Researcher: The target is a bacterial 8-oxo-dGTP diphosphatase, with this sequence: MDHHHVAIALISRHGRWLVQQRRAGVPLAGSWEFPGGKVEAGESGATALLREVMEEVGMAVTIDRALPPLTHDYADRRVTLHPFVCTATDAPVACEGQLLRWVTAEELANLEIPAANRALLSHLQAGEGAR

The starting nanobody is: QVQLVESGGGLVQPGRSLRLSCAASGYTGNFGLMAWYRQAPGKQRELVASISINGNTFYADSVKGRFTISRDNGKNTVYLQMNSLKPEDTAVYYCNVGSRKYWGQGTQVTVSS

Predicted complex (target, then binder):
């Protein structure tokens, strides 16, 4: 069973989180996900995150903190997500032709998202609280 | 097929300038991240500078204030203006696009008196 490590960016602005929808012809096409990508051999999760966010959406983010890794077993692979809470001031660009949205945690809960990502919803709701 | 064409390397005296360019072809759209790396003999390849499609830049501490990265999105081209060159800048410089995915062949920069 292959084991993938994926860094993901939880980029917030005005109570909303940046998500993207996978294009046709890639795994899980049609699902919404956070910007990010595979952590390569010899690379830290933080380095991979910064690199992949710049490639996918063109943003330079500040990492505010890391959340605990989350592991999910699919039928053919194990995926460990390395989530990072981030802020940025520039506008995202859809560098790969993907759809981009700024969503609340409630809106995200109603979108089609990968099973591994559903465990993150409680963190987003807690971070945005009723305050 | 993505192809990278690098130019602008050479032999120069310390304190002089060079401008590297790298044009990417065979790709529809623009790369989100374009970068220059370098590798000196016996050393690991290191990131020198990168620039996002939004214009966000990064510079290695060793080149900060002397080198300037820029890009022309209409031409899918990335540039590196290298001022105040030092012998320590001697290396093969590699163009990179697609977040470490596509690499040029490298161009030699030699700074020697």
């Amino acid at each position: 069973m292959d084991h993938h490590h994926v860094a993901i960016a939880l980029i917030s602005r005005h109570g909303r989180w940046l998500v993207q929808q996978r294009r046709a012809g890639v795994p899980l096409a049609g699902s919404w996900e956070f910007p990010g990508g595979k952590v390569e051999a010899g690379e830290s999760g933080a380095t991979a995150l910064l690199r992949e966010v710049m490639e996918e959406v063109g943003m330079a983010v500040t990492i505010d903190r890391a959340l605990p890794p989350l592991t999910h077993d699919y039928a053919d692979r194990r995926v460990t997500l390395h989530p990072f809470v981030c802020t940025a001031t520039d506008a995202p660009v859809a560098c790969e032709g993907q759809l981009l949205r700024w969503v609340t945690a409630e809106e995200l809960a109603n979108l089609e998202i990968p099973a591994a990502n559903r465990a993150l919803l409680s963190h987003l709701q807690a971070g945005e609280g009723a305050r | 097929q993505v192809q990278l064409v690098e130019s602008g390397g050479g032999l120069v005296q310390p304190g002089r300038s060079l401008r590297l360019s790298c044009a990417a072809s065979g790709y529809t759209g623009n790369f989100g991240l374009m970068a220059w790396y370098r590798q000196a003999p016996g050393k690991q390849r290191e990131l020198v500078a990168s620039i996002s499609i939004n214009g966000n830049t990064f510079y290695a501490d060793s080149v900060k204030g002397r080198f300037t990265i820029s890009r022309d999105n209409g031409k899918n081209t990335v540039y590196l203006q290298m001022n105040s060159l030092k012998p320590e800048d001697t290396a093969v410089y590699y163009c990179n696009v697609g977040s470490r995915k596509y690499w040029g062949q490298g161009t030699q920069v030699t700074v020697s008196s």

How does it sit?

Modeller: All structures and binding effects here are predictions from modelled interfaces, not measurements. Numbering runs sequentially along each chain, not by an antibody scheme.

In the binder's CDR1, L33 rests against target M54 and E55, and the backbones of G32 and L33 hydrogen-bond to E55. In CDR2, S52, N54 and N56 hydrogen-bond to the backbone of target G58, the asparagines also reach target D90, and I53 lies against target V93 and C95. In CDR3, S99 hydrogen-bonds to target R51, while R100 forms a salt bridge with target E43 but sits near R51's like charge.

Each step mutates the binder and is compared with the reference, the best design so far.

Researcher: What does S99->E do?

Modeller: It is predicted to impair binding. Serine touches target R51 and E55, whereas the glutamate variant has no reliable pose. A negative charge might suit R51, but repulsion from E55 and other nearby acids may outweigh that.

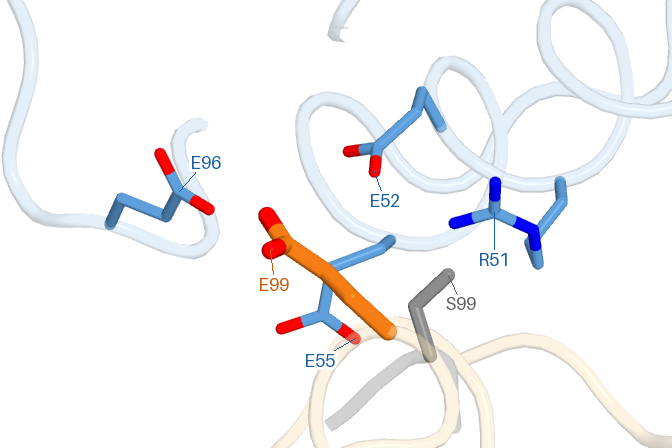
S99->E laid onto the earlier pose near target R51, E52, E55 and E96, with the old side chain gray, the new one orange and target residues blue. Only one of the repeated predictions is pictured each time, with dashes for its possible hydrogen bonds; only those that persist from model to model count as bonds in the text.

Researcher: And N54->G in CDR2?

Modeller: That gives a poorer predicted binder. The asparagine hydrogen-bonds to target D90 and the backbone of G58 and A91. Glycine has no side chain to make such bonds, which may be why the complex cannot be placed with confidence.

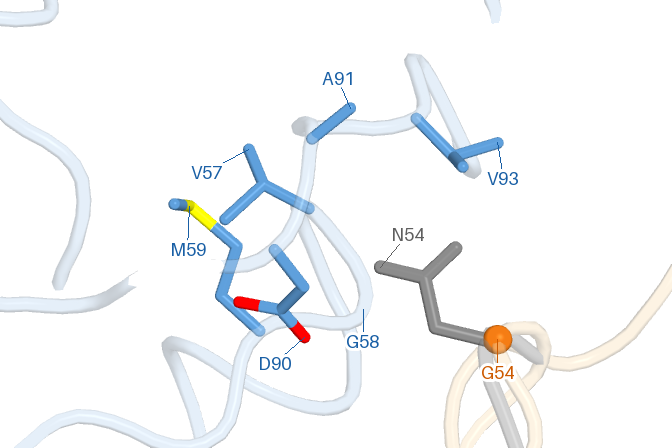
N54->G laid onto the earlier pose near target G58, D90 and A91.

Researcher: How about S52->N?

Modeller: The mutation is predicted to impair binding. Serine nestles against target M54 and G58, bonding to the latter's backbone. Asparagine is also polar, but yields no dependable pose, perhaps because it needs more room.

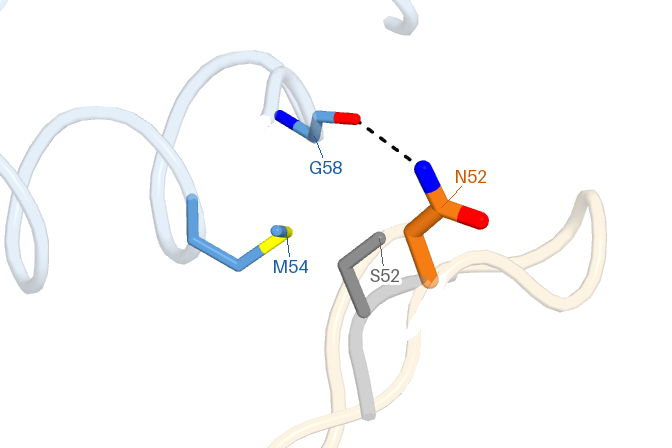
S52->N beside target M54 and G58.

Researcher: What happens with N54->S?

Modeller: It is a poorer predicted binder, with an uncertain pose. Serine can hydrogen-bond, but is probably too short to span target G58, D90 and A91 as the asparagine amide does.

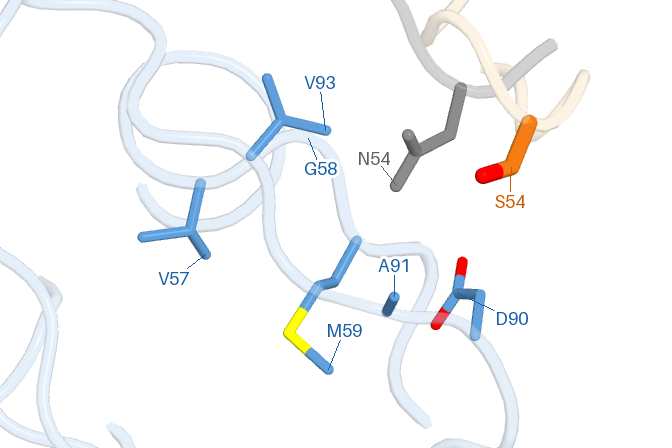
N54->S near target G58, D90 and A91.

Researcher: And N56->H?

Modeller: Predicted binding is essentially unchanged, so the reference keeps asparagine. Histidine retains the contact with target A60 and the hydrogen bond to D90. It loses the bond to the G58 backbone but packs against D90, which may compensate.

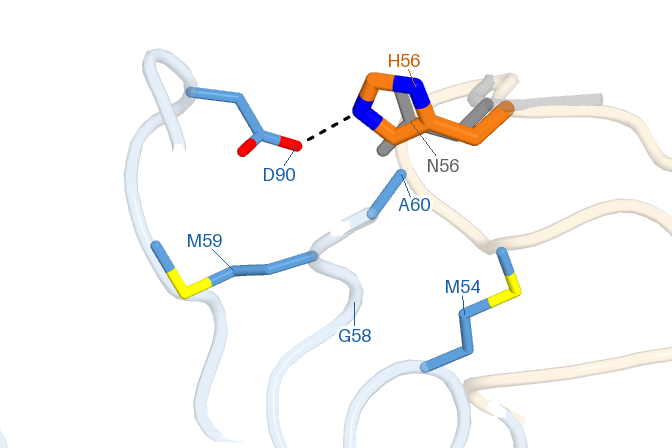
N56->H near target G58, A60 and D90.

Researcher: What does S52->W give?

Modeller: A poorer predicted binder, for which no convincing pose emerges. The large indole ring probably cannot fit where serine approaches target M54 and G58, and serine's hydroxyl is gone too.

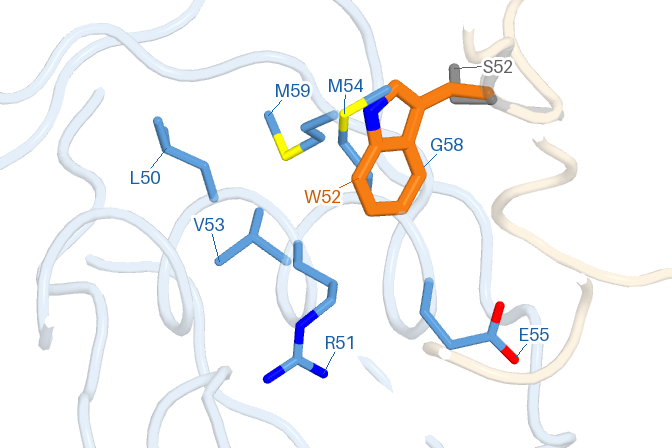
S52->W laid onto the earlier pose near target M54, E55 and G58.

Researcher: Over in CDR1, what about L33->K?

Modeller: Lysine is predicted to impair binding, and leaves the pose unresolved. Leucine covers target M54 and E55. Although lysine could pair with E55, it would bring a charge against the methionine and near target R51, a likely poor trade.

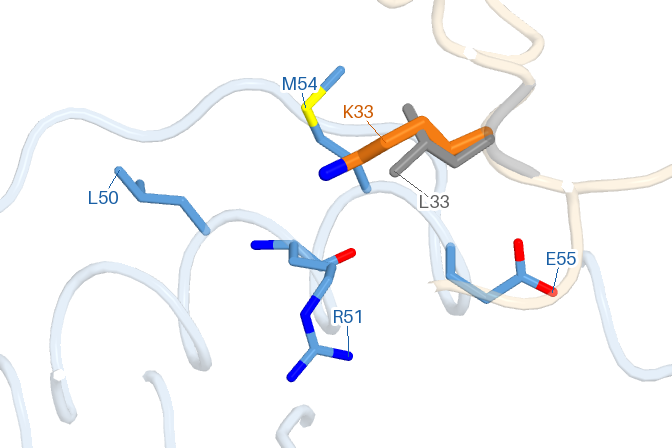
L33->K laid onto the earlier pose near target R51, M54 and E55.

Researcher: How does S52->I fare?

Modeller: It too is predicted to impair binding, with no trustworthy pose. Isoleucine is branched and lacks the hydroxyl suited to target G58's backbone. Polar, aromatic and aliphatic replacements all fare worse, suggesting that this spot needs serine's small size.

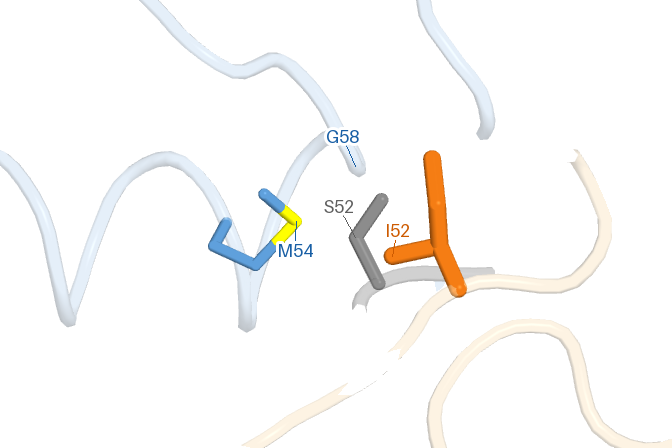
S52->I beside target M54 and G58.

Researcher: And F31->I?

Modeller: This is a better predicted binder and becomes the reference. Phenylalanine only grazes target E55, isoleucine makes no consistent contact, and binder G32 loses its backbone hydrogen bond to E55. The contacts do not explain the gain.

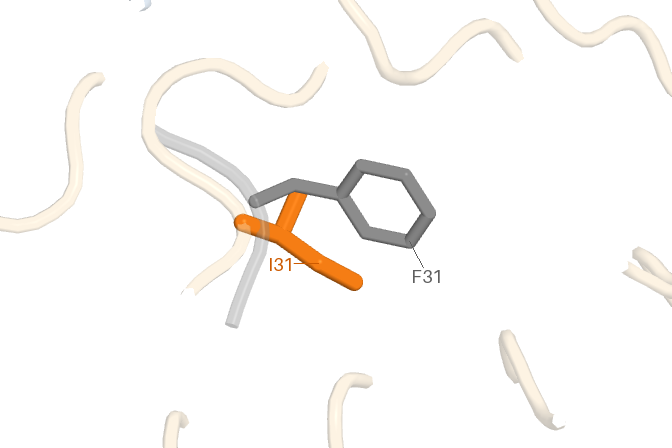
F31->I, with no target residue close enough to be drawn.

Researcher: With I31 in place, what does L33->P do?

Modeller: It is predicted to impair binding severely, and no reliable pose is found. Leucine here lies against target R51, M54 and E55, with a backbone hydrogen bond to E55. Proline has less reach, lacks a backbone NH and restricts the loop, any of which could contribute.

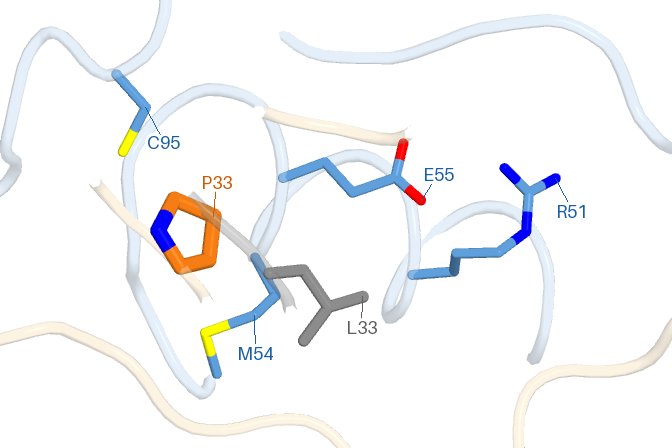
L33->P near target R51, M54 and E55.

Researcher: What about G32->I?

Modeller: The result is a poorer predicted binder. Glycine only brushes the target, while isoleucine packs against its V93 and C95, and the pose shifts. Binder L47, N56 and F58 gain contact with target R51, M54 and L50, respectively. However, binder L33 loses target R51 and its backbone bond to E55, and binder S52 loses target M54. The new packing apparently does not repay those losses here.

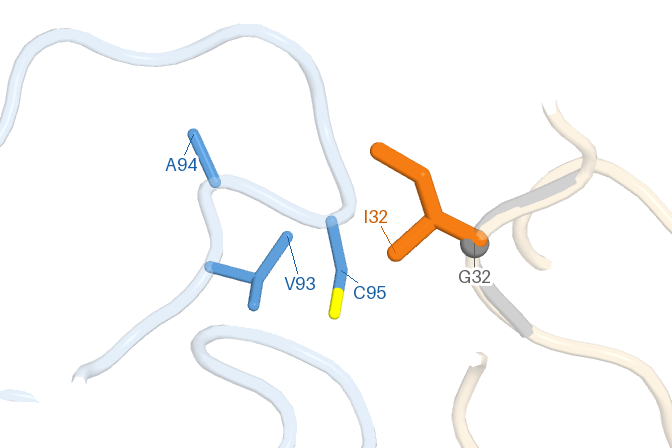
G32->I near target V93, A94 and C95, with the old binder laid onto the new pose.

Researcher: And S99->V?

Modeller: Valine is predicted to improve binding and joins I31 in the reference. In the preceding design, serine hydrogen-bonds to target R51 and E52 and touches E55. Valine instead packs against target E55, C95 and E96, and the pose moves.

Binder L33 gains target C95 but loses R51 and its backbone bond to E55. Binder L47 meets target R51, and binder N56 takes over from S52 against target M54. Much of this resembles the shift with G32->I, so valine's own nonpolar packing may be what makes the difference.

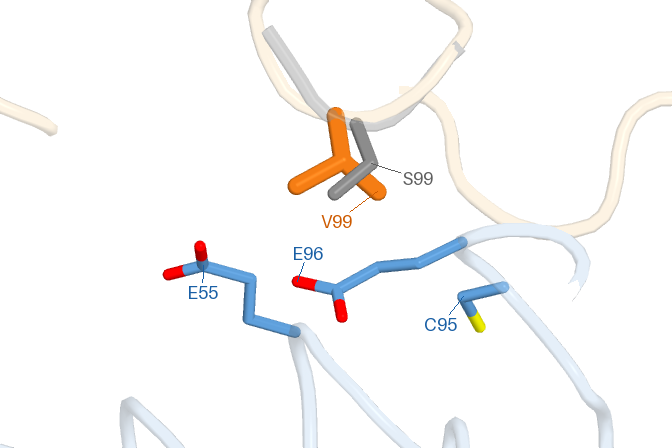
S99->V near target E55, C95 and E96, with the old binder laid onto the new pose.

Researcher: What does S50->I do on that background?

Modeller: It is predicted to impair binding. Serine scarcely reaches target M54, whereas isoleucine presses against M54 and E55. Binder V99 loses its contact with E55, so the added bulk may displace a more useful interaction.

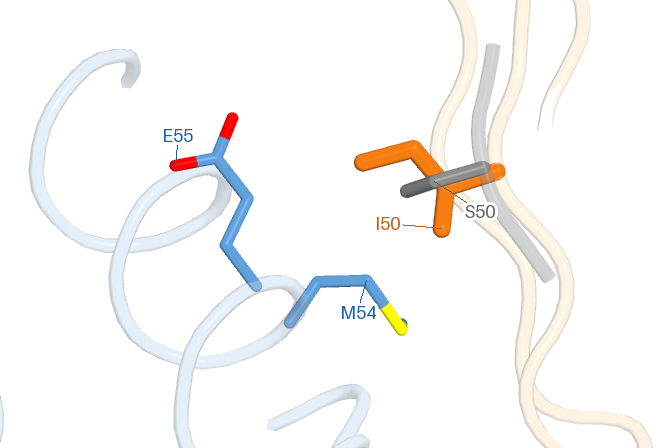
S50->I beside target M54 and E55.

Researcher: And V99->D?

Modeller: Aspartate makes a poorer predicted binder. Valine's packing against target E55, C95 and E96 disappears, and nothing stable replaces it. As with glutamate earlier, the target's acidic side chains probably repel the negative charge.

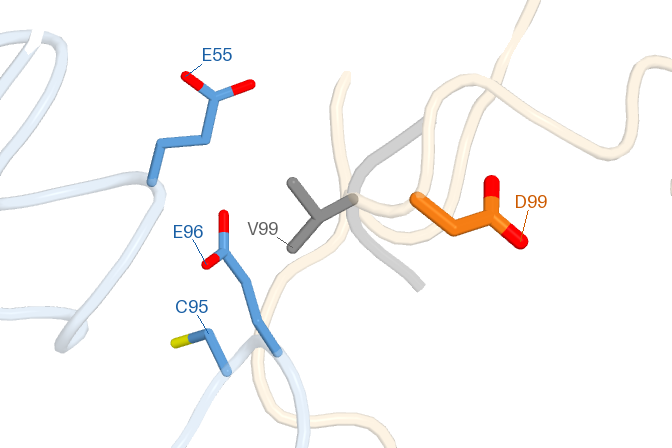
V99->D near target E55, C95 and E96.

Researcher: How does G32->L compare?

Modeller: It is predicted to improve binding, and the reference now carries F31->I/G32->L/S99->V. Leucine packs against target V93 and C95, which glycine hardly reaches. Binder D61 gains a hydrogen bond to target T47, while binder L33 loses target C95 and binder N54 loses its bond to target A91's backbone.

Isoleucine reaches the same hydrophobic patch with the opposite outcome. Leucine's shape may fit better, or V99 may already have set a suitable pose. The backgrounds differ, so these explanations cannot be separated.

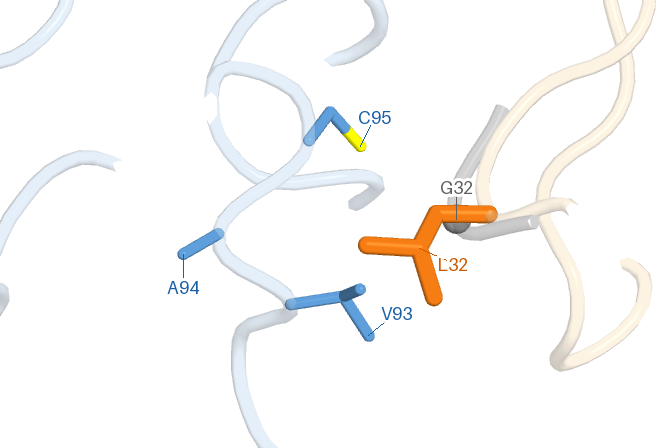
G32->L near target V93, A94 and C95.

Researcher: What about S50->G?

Modeller: That is a much poorer predicted binder. Serine's faint contact with target M54 vanishes, binder N56 loses M54 too, and binder F58 loses target T47. New contacts do not compensate: binder Y37 hydrogen-bonds to target E55, N56 packs against target D90, and R100 pairs with target E40. Since isoleucine also fares worse, serine may support the surrounding structure without crowding it, though its own contact cannot explain so large an effect.

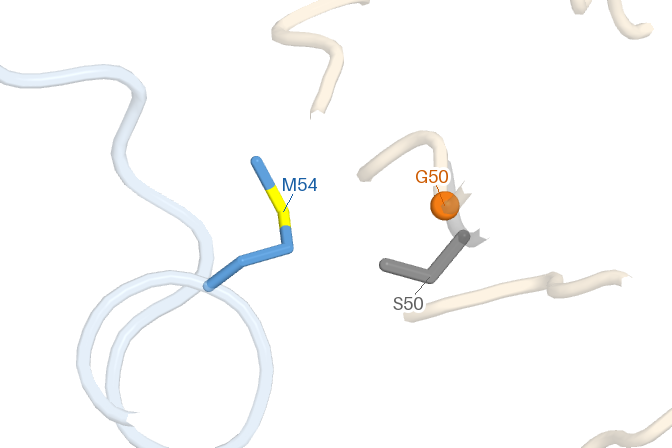
S50->G beside target M54.

Researcher: And L32->M?

Modeller: Predicted binding stays about level, so leucine remains. Methionine covers the same target residues, V93 and C95, and binder L33 regains C95. Either hydrophobic side chain seems to suit this patch in this background.

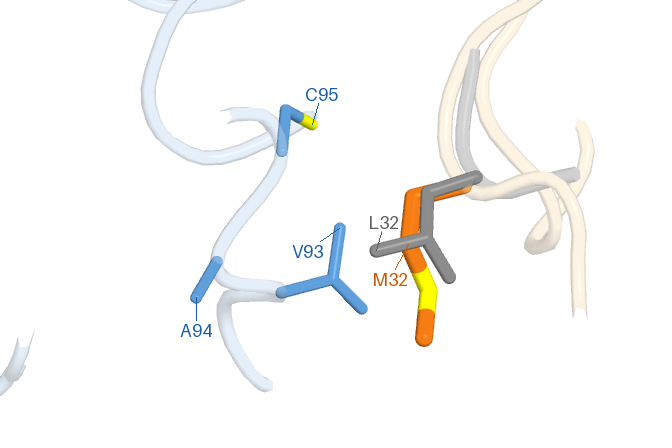
L32->M near target V93, A94 and C95.

Researcher: Which design comes out best overall?

Modeller: F31->I/G32->L/S99->V, a far better predicted binder than the start, with a confidently modelled interface. Its sequence is: QVQLVESGGGLVQPGRSLRLSCAASGYTGNILLMAWYRQAPGKQRELVASISINGNTFYADSVKGRFTISRDNGKNTVYLQMNSLKPEDTAVYYCNVGVRKYWGQGTQVTVSS

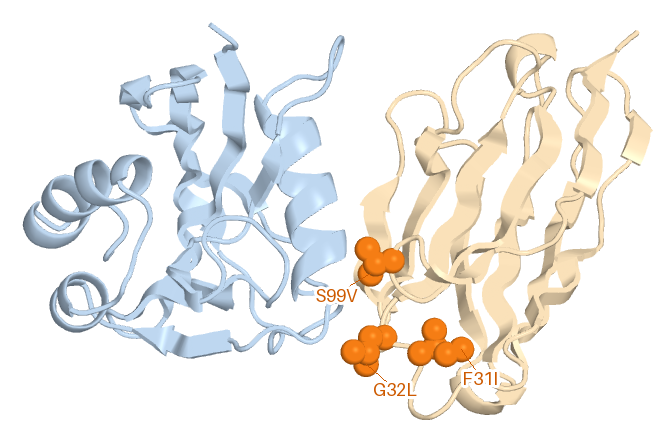
The whole final complex, with the target pale blue, the binder pale orange and the side chains that differ from the start as orange spheres.

Researcher: What does this target want from a binder?

Modeller: The predictions favor nonpolar packing over its helical face and neighboring loop, with polar contacts alongside. On the helix, binder L33 covers target M54 and E55, binder F58 spans target T47, L50, R51 and M54, and binder L47 meets R51. Binder D61 hydrogen-bonds to target T47, and binder R100 forms a salt bridge with target E55. Of these positions, only 33 is probed by mutation.

Around target V93, C95 and E96, the predictions favor valine at binder position 99 and, with it, leucine or methionine at 32, beside I53. Near target G58 and D90, they favor a small serine at binder position 52 and a hydrogen-bonding asparagine or histidine at 56. Asparagine is preferred at binder position 54 in the starting pose, though it is not among the final design's main contacts. Serine at 50 and isoleucine at 31 are favored despite little direct contact.

The predictions argue against acids at binder position 99, lysine or proline at 33, larger side chains at 52, glycine or serine at 54, and glycine or isoleucine at 50. Added contact is not enough by itself: isoleucine at 50, or at 32 without V99, touches more of the target yet is predicted to impair binding.